# Reshaping a Minibinder for a Paenibacillus DinB Family Protein

The surface in question, on a DinB family protein from Paenibacillus, combines histidine-rich helices, strands bearing hydrophobic side chains, and neighboring loops. A helical minibinder of 90 residues lies across it.

Target sequence: MLFLRRSRDRWPILERLPEEHMAWKPHEKSMTVGGLATHLINLLNWQIAIFQYPEFDLSTEPQRRDALERRVLEEFDANVDKLEKLITECDEKTLGEEWTLRHGDHIILRQPRAIAFRTFGLSHMIHHRAQLGVYLRLLDIPVPGFYGPSADEETQ

Starting binder: GLLTLKEKREIKEEFRELLDEWLDLMAELAEIDDKDSDEYKEIRAEAKGYEDEMFELMAKMANYVDLDDPDSAEVNDEMWEDFEIMIMNL

Folding the sequences together gives this model.
Amino acid sequence: MLFLRRSRDRWPILERLPEEHMAWKPHEKSMTVGGLATHLINLLNWQIAIFQYPEFDLSTEPQRRDALERRVLEEFDANVDKLEKLITECDEKTLGEEWTLRHGDHIILRQPRAIAFRTFGLSHMIHHRAQLGVYLRLLDIPVPGFYGPSADEETQ
Amino acid sequence: GLLTLKEKREIKEEFRELLDEWLDLMAELAEIDDKDSDEYKEIRAEAKGYEDEMFELMAKMANYVDLDDPDSAEVNDEMWEDFEIMIMNL
């Protein structure tokens, strides 16, 4: 949890995504840059829903984005703070309650919230952030330092 | 019941095969401007058939977690990645 309280400083990679690269992908069957970035944003909503609602319907998720507007990035930062608060304040009774992930009429997951959160916790988002970092390196775009200076941020 | 590692790998392989074919259909749909055409409707109906099967397989895998077996957990992680590709292309 402590590693989330400075998450705004840890997610600047989303601000590095120029529009001309949003459609790029490393392989025909891979997510595009824009798709992966949108997925990161949507995963935060999944995690928030695990704590706030009895279910989440994936069919209501935003479609793939061609650009990340300032408003979208500000909402992401606010939602990171919101998630930290929800995690800190959640009690064992709530964590034991059934939670449902669905897409329309299709039930995907129906488990205690604690189990769902272990599936979609911060490590999952960090995995996708790392994937996006690899994409940027393949495109020769500077990669932000996540825990300190990156190779691109160091001087001669 | 519990799924064996072999059964989970078989489900994952089946999901990936369906996903690969479905992505080809989605690429075809993207090239068709007239969404009211018979061609579009026929391909979209075929794609929906794959989607229904993929959702069924995903529900089978996702509700079945063995957190104490890292090989089993890895299969779940791989299938979530493929499912996420599906969702972002719907």
């Amino acid at each position: 949890m402590l590693f989330l309280r400075r998450s705004r400083d840890r997610w600047p990679i989303l601000e590095r995504l120029p529009e001309e690269h949003m459609a790029w992908k490393p392989h025909e069957k891979s997510m595009t840059v824009g798709g992966l970035a949108t997925h990161l944003i949507n995963l935060l909503n999944w995690q928030i829903a695990i704590f706030q609602y009895p279910e989440f319907d994936l069919s209501t998720e935003p479609q793939r984005r061609d650009a990340l507007e300032r408003r979208v990035l500000e909402e992401f930062d606010a939602n990171v703070d919101k998630l930290e608060k929800l995690i800190t304040e959640c009690d064992e009774k709530t964590l034991g309650e059934e939670w449902t992930l669905r897409h329309g009429d299709h039930i995907i997951l129906r488990q205690p919230r604690a189990i769902a959160f272990r599936t979609f916790g911060l490590s999952h988002m960090i995995h996708h952030r790392a994937q996006l970092g690899v994409y940027l390196r393949l495109l020769d775009i500077p990669v932000p330092g996540f825990y300190g200076p990156s190779a691109d941020e160091e001087t001669q | 019941g519990l799924l064996t590692l072999k059964e989970k790998r078989e489900i994952k392989e089946e999901f990936r095969e369906l996903l690969d074919e479905w992505l080809d259909l989605m690429a075809e749909l993207a090239e068709i401007d007239d969404k009211d055409s018979d061609e579009y409707k026929e391909i979209r109906a075929e794609a929906k058939g794959y989607e229904d099967e993929m959702f069924e397989l995903m529900a089978k895998m996702a509700n079945y977690v063995d957190l104490d077996d890292p090989d089993s957990a890895e299969v779940n992680d791989e299938m979530w990645e493929d499912f996420e590709i599906m969702i972002m292309n719907l």

All structures here are computed, so every effect on binding is a prediction rather than a measurement. Each variant carries swaps in the binder and is compared with the template, the best design so far. Its swaps are carried forward only if it becomes the template.

## Asp20Arg and Glu84Asn

Asp20 hydrogen-bonds through its backbone to target Lys29, and Glu84 bonds to target His39, His124 and His128. What if they become arginine and asparagine?

Predicted binding is about the same. Arg20 sits near the like-charged Lys29, and Asn84 bonds only to His39. New packing elsewhere, including binder Asp77 against target His124, may compensate.

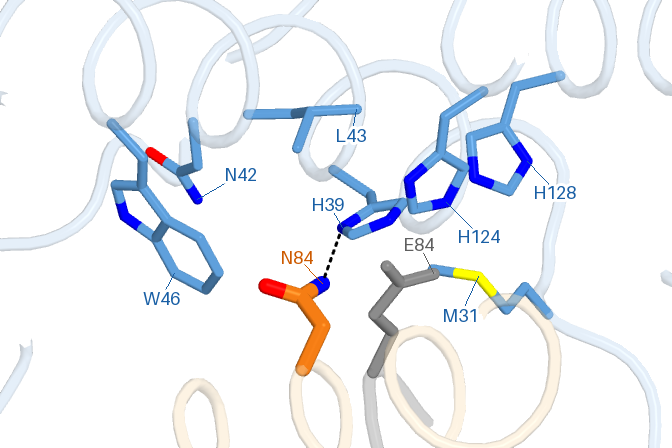
Glu84Asn, with the old side chain gray, the new one orange, and target residues including His39, His124 and His128 blue. Only one of the repeated predictions is pictured each time, with dashes for its possible hydrogen bonds; the text goes by what most predictions agree on, which may be fewer bonds.

## Phe83Tyr and Ile85Tyr

Phe83 rests against target Leu58 and Ile108, and Ile85 against target Met31. How do two tyrosines fare?

The calculation strongly disfavors them. Both keep the old partners, and Tyr85 adds target Lys29 and Ser30, while binder Ile87 leaves Leu58. These contacts hardly explain so large a drop.

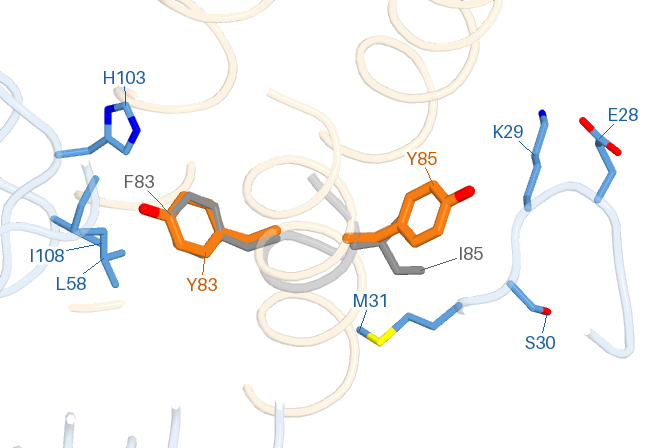
Phe83Tyr and Ile85Tyr near target Met31, Leu58 and Ile108.

## Asp24Trp, Asn63Trp and Trp80Phe

Asp24 forms a salt bridge with target Lys29, Asn63 bonds to the target backbone at Ile108 and Arg110, and Trp80 touches target Leu101, Ile108 and Phe120. What do three aromatic swaps bring?

Predicted affinity is much lower. The salt bridge and Arg110 bond disappear, and Phe80 trades Leu101 and Ile108 for target Trp46 and His124. A looser hold on the strands may contribute.

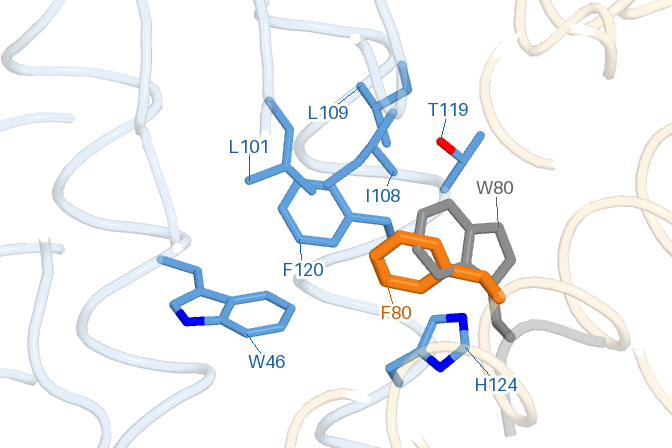
Trp80Phe among target Trp46, Leu101, Ile108 and Phe120.

## Asp52Met and Phe55Arg

Asp52 bonds to target His106, while Phe55 lies against target His103, His106 and Ile108. What happens with methionine and arginine here?

By the model, this variant is far less likely to bind. It cannot be placed reliably on the target, so any explanation is tentative, but a charged chain may be a poor substitute for a flat, nonpolar ring.

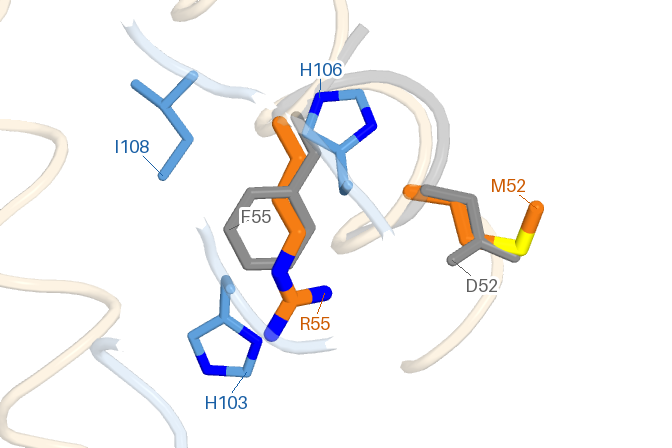
Phe55Arg and Asp52Met with target His103, His106 and Ile108.

## Asp24Ser and Phe83Gln

Suppose neutral polar residues replace Asp24, paired with target Lys29, and Phe83, resting on target Leu58 and Ile108. Which way does the prediction move?

Predicted binding is much weaker. Ser24 has no lasting partner, Gln83 only grazes Ile108, and binder Phe55, Ala59 and Asn63 lose contacts with Ile108 too. Either that wider loosening or the missing salt bridge could be responsible.

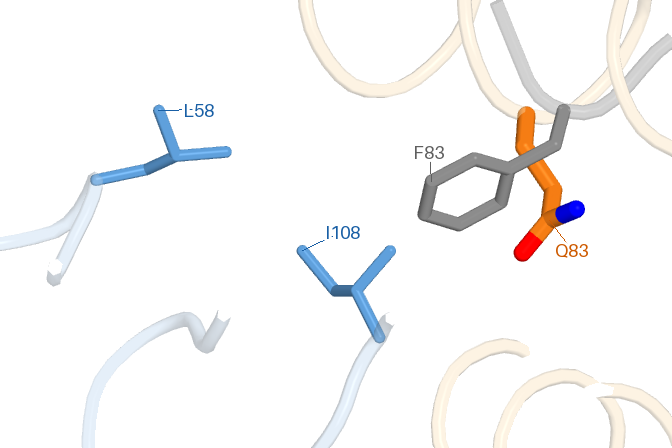
Phe83Gln beside target Leu58 and Ile108.

## Asn63Glu, Trp80Met and Met88Glu

Asn63 holds the target's strand backbone, Trp80 meets target Leu101, Ile108 and Phe120, and Met88 touches target Thr38 and His39. How are two glutamates and a methionine received?

The variant is far inferior by the score. Glu63 disengages, Met80 touches target Phe120 and His124, and Glu88 shifts to target Met31 and Gly35. Lost strand contacts are again a plausible cause.

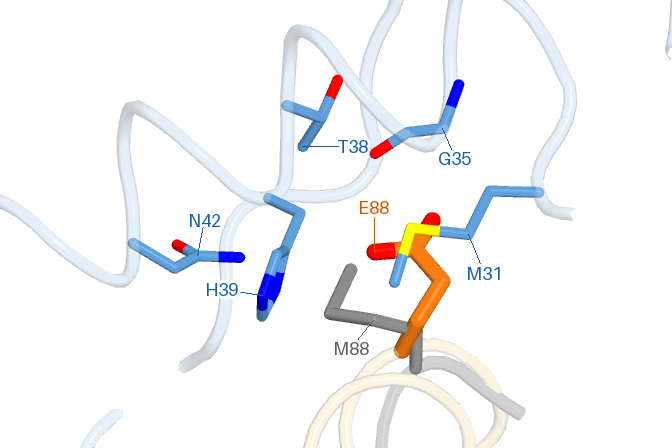
Met88Glu near target Met31, Gly35, Thr38 and His39.

## Phe55Thr, Trp80Asn and Ile87Tyr

Phe55 and Trp80 share target Ile108 as a partner, and Ile87 touches target Leu58. What follows from removing two rings and adding one?

The calculation heavily disfavors the combination and finds no dependable bound arrangement. Small polar side chains probably cannot cover the hydrophobic surface those rings bury, although no swap is tested alone.

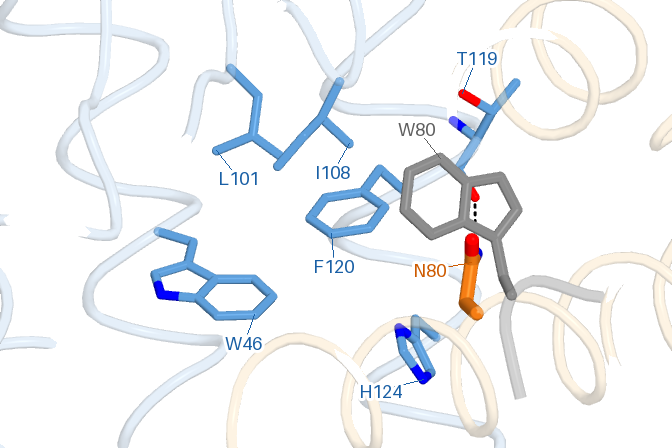
Trp80Asn with target Leu101, Ile108 and Phe120.

## Leu23Pro, Asn63Ala and Leu90Gly

Leu23 leans on target Lys29, Asn63 bonds to the target strand, and Leu90 touches target His103. What do proline, alanine and glycine do?

Predicted affinity is lower. Pro23 and Gly90 make no steady contact, and Ala63 merely brushes target Gln111. Alanine's side chain cannot hydrogen-bond, and proline may also distort the first helix.

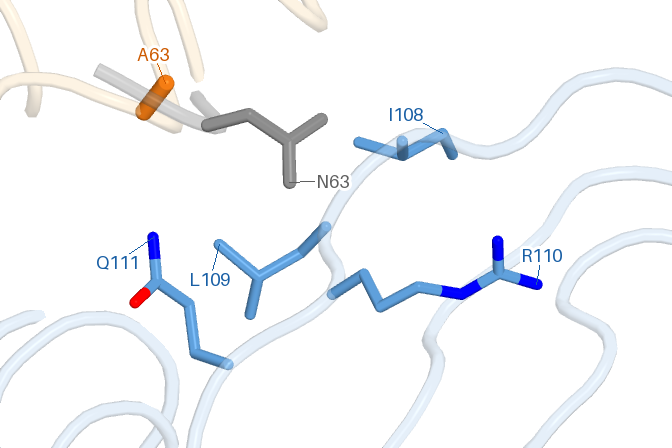
Asn63Ala alongside target Ile108 through Gln111.

## Asp52Ala and Ala59Lys

Asp52 bonds to target His106, and Ala59 sits against target Ile108. What if the first shrinks and the second grows?

The score is essentially unchanged. Ala52 loses the bond, while Lys59 reaches target Ile107. The His106 bond seems dispensable, unless the new contacts offset its loss.

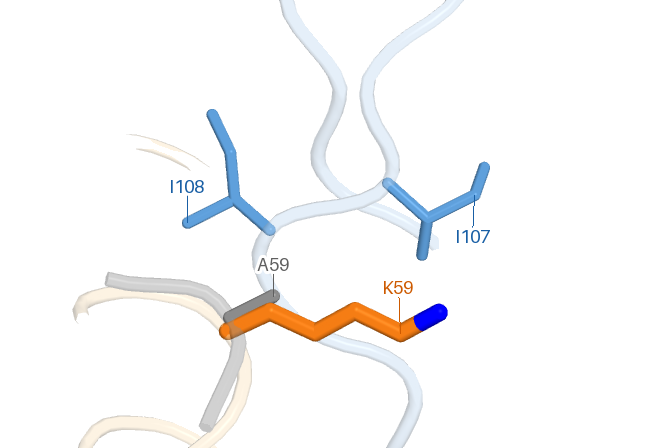
Ala59Lys beside target Ile107 and Ile108.

## Phe83Tyr and Glu84Ser

Phe83 touches target Leu58 and Ile108, and Glu84 engages the target's histidine cluster. How does a hydroxyl at each position fare?

Predicted binding is weaker. Tyr83 has no stable contact, and Ser84 bonds only to target His39. Asn84 gives up the same bonds without evident cost, so the loosening of binder Asn63 from the strand may matter here.

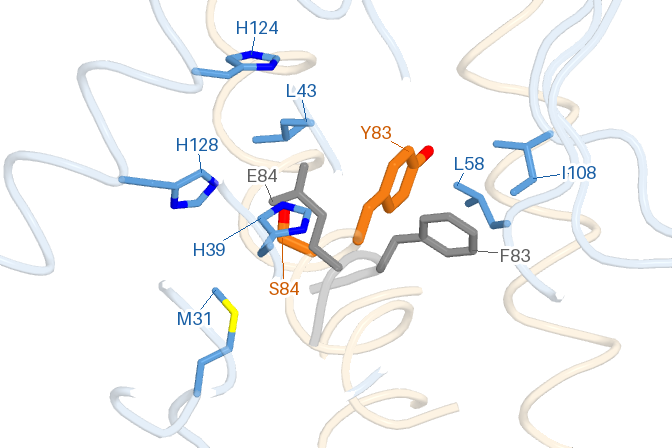
Glu84Ser and Phe83Tyr near target His39, Leu58, Ile108 and His124.

## Glu81Ala, Glu84Asn and Ile85Val

Glu81 bonds to target Gln131, Glu84 bonds to the histidines, and Ile85 touches target Met31. What comes of shortening all three?

Predicted affinity stays about level. Ala81 settles against target Met31 and His39, Asn84 bonds to target Asn42, and Val85 scarcely reaches Met31. The new contacts may balance those lost.

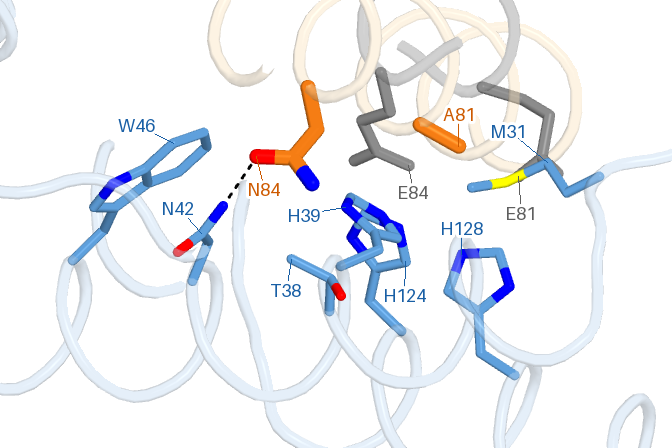
Glu84Asn and Glu81Ala near target Met31, His39 and Asn42.

## Leu23Val and Asn63Met

Leu23 rests on target Lys29, and Asn63 bonds to the target backbone at Ile108 and Arg110. How do valine and methionine compare?

This variant is less likely to bind, by the model. Val23 loses Lys29, and Met63 retains only packing against target Leu109. Exposed backbone probably needs a polar partner, though valine's poorer fit in helices could contribute.

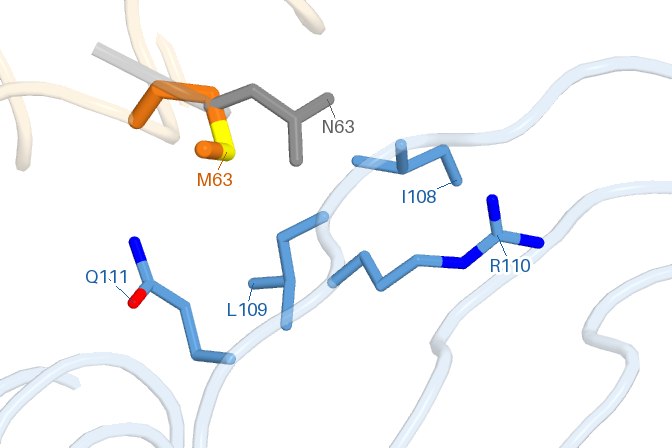
Asn63Met alongside target Ile108, Leu109 and Arg110.

## Met58Leu, Glu84Arg and Ile87Leu

Binder Met58 grazes target Ile108, Glu84 bonds to the histidines, and Ile87 touches target Leu58. What do two leucines and a charge reversal produce?

Predicted binding is far weaker. Both leucines make hydrophobic contacts, while Arg84 bonds only to target His128. A long, positive side chain may suit the histidine cluster poorly, but its effect is not isolated.

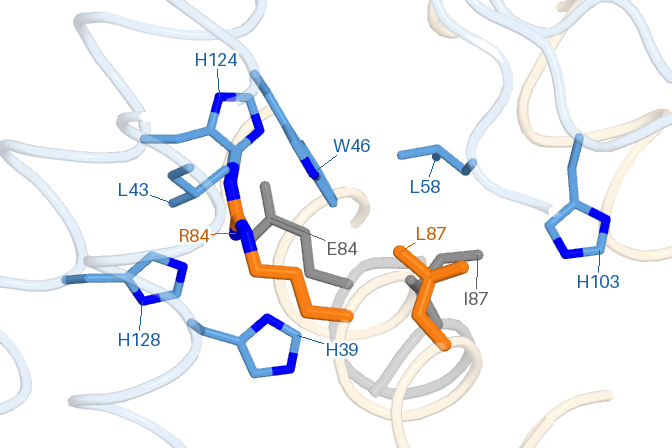
Glu84Arg and Ile87Leu near target His39, Trp46, Leu58 and His128.

## Ala62Thr and Leu67Tyr

Ala62 lightly touches target Ile108 and Leu109, and Leu67, in a loop, rests on target Arg118. Does enlarging them matter?

The calculation has no clear preference. Thr62 bonds to the Ile108 backbone as binder Asn63 loses that bond, and Tyr67 moves to target Ile115. This looks like an even exchange.

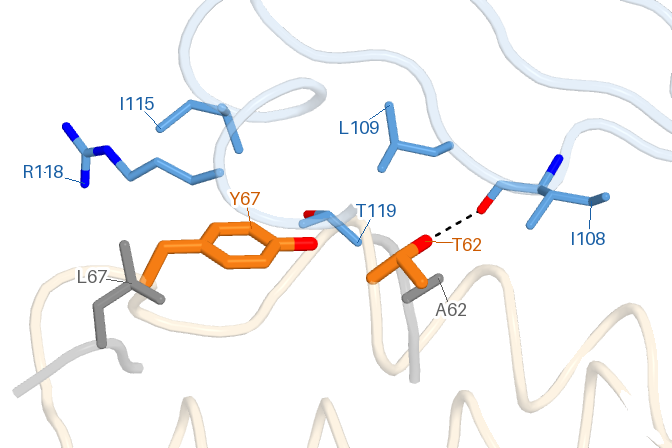
Leu67Tyr and Ala62Thr near target Ile108, Ile115 and Arg118.

## Phe83Ser and Glu84Asp

Phe83 covers target Leu58 and Ile108, and Glu84 bonds to target His39, His124 and His128. What about serine beside a shorter acid?

Predicted affinity is higher, and this variant becomes the template. Ser83 has no steady partner, but Asp84 keeps the histidine bonds and adds packing against target Met31 and His128. Binder Met58 now meets Ile108, and binder Asp77 bonds to target Ser123. The smaller pair may let the helix seat better.

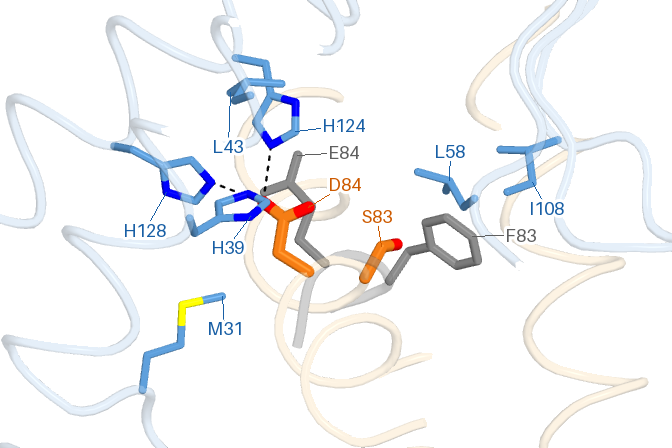
Glu84Asp and Phe83Ser near target His39, Leu58, His124 and His128.

## Asp77Pro, Ser83Phe and Met88Gln

In this template, Asp77 bonds to target Ser123, Ser83 is unengaged, and Met88 touches target Met31, Gly35 and His39. How do proline, a restored phenylalanine and glutamine fare?

The variant is inferior by the score. Pro77 loses Ser123, Phe83 regains its former partners, and Gln88 bonds to the Gly35 backbone. Proline may disturb the third helix, or the ring may undo the improved seating.

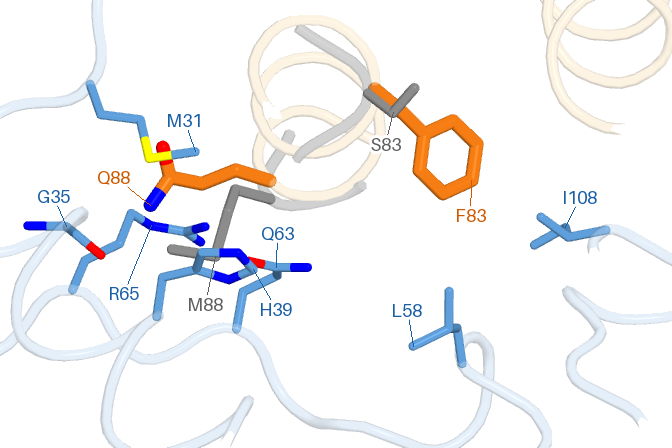
Met88Gln and Ser83Phe near target Met31, Gly35, Leu58 and Ile108.

## Leu23Trp and Asp77Gln

Leu23 touches target Lys29, while Asp77 bonds to target Ser123 and lies against target His127. What do larger side chains change?

By the model, binding becomes much less likely. Trp23 still meets Lys29, but Gln77 touches Ser123 without bonding, and binder Asn63 loses much of its hold on the strand. Together the swaps may shift the whole binder.

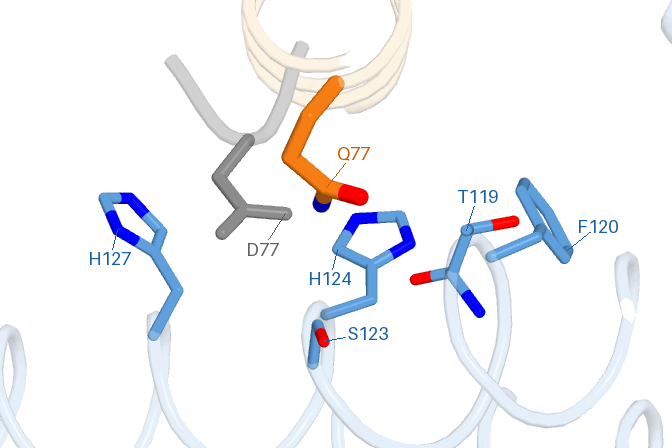
Asp77Gln beside target Ser123 and His127.

## Ala73Met, Met88Gln and Leu90Gln

Ala73 has no regular partner, Met88 touches target Met31, Gly35 and His39, and Leu90 rests on target His103. What do a methionine and two glutamines offer?

The calculation favors this variant, which becomes the template. Met73 reaches target Thr119, Gln88 bonds to the Gly35 backbone and touches target Met31 and Arg64, and Gln90 keeps His103. The added packing and bond may both help, though Gln88 also appears in a disfavored variant and no swap earns sole credit.

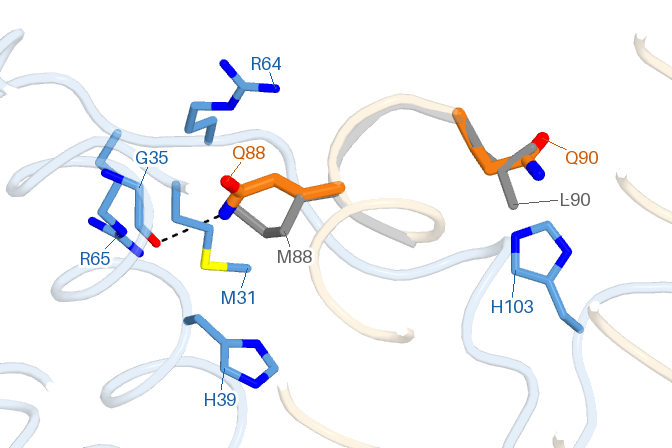
Met88Gln and Leu90Gln near target Gly35, Arg64 and His103.

## The resulting design

The best design overall carries Ala73Met, Phe83Ser, Glu84Asp, Met88Gln and Leu90Gln. Its predicted binding is stronger than the starting binder's, and its interface is modeled with confidence.

Final binder: GLLTLKEKREIKEEFRELLDEWLDLMAELAEIDDKDSDEYKEIRAEAKGYEDEMFELMAKMANYVDLDDPDSMEVNDEMWEDSDIMIQNQ

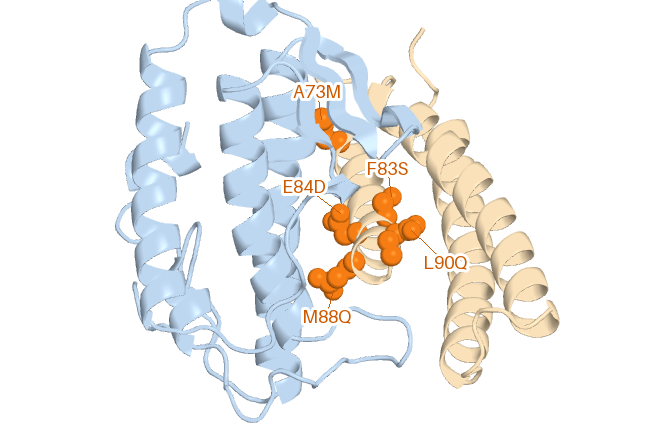
The final complex, with the target pale blue, the binder pale orange, and side chains that differ from the start as orange spheres.

## What does this target want?

Because the swaps come in groups, each preference is an inference. Along the target's strands, the predictions favor aromatic binder residues Phe55 and Trp80 around target Ile108, with binder Asn63 hydrogen-bonding to the exposed backbone. At the histidine cluster, they favor a short acid, binder Asp84, beside a small Ser83, although neutral Asn84 is tolerated.

Around this core, the favored binder has Leu23 and Asp24 against target Lys29, Asp77 bonded to target Ser123, Met73 against target Thr119, and Gln88 bonded to target Gly35. Binder positions 20, 52, 59, 62, 67 and 81 appear more forgiving.

The predictions disfavor variants that replace binder Phe55, Asn63 or Trp80, remove the acid at 24 or 77, put arginine at 84, or introduce proline into the contacting helices.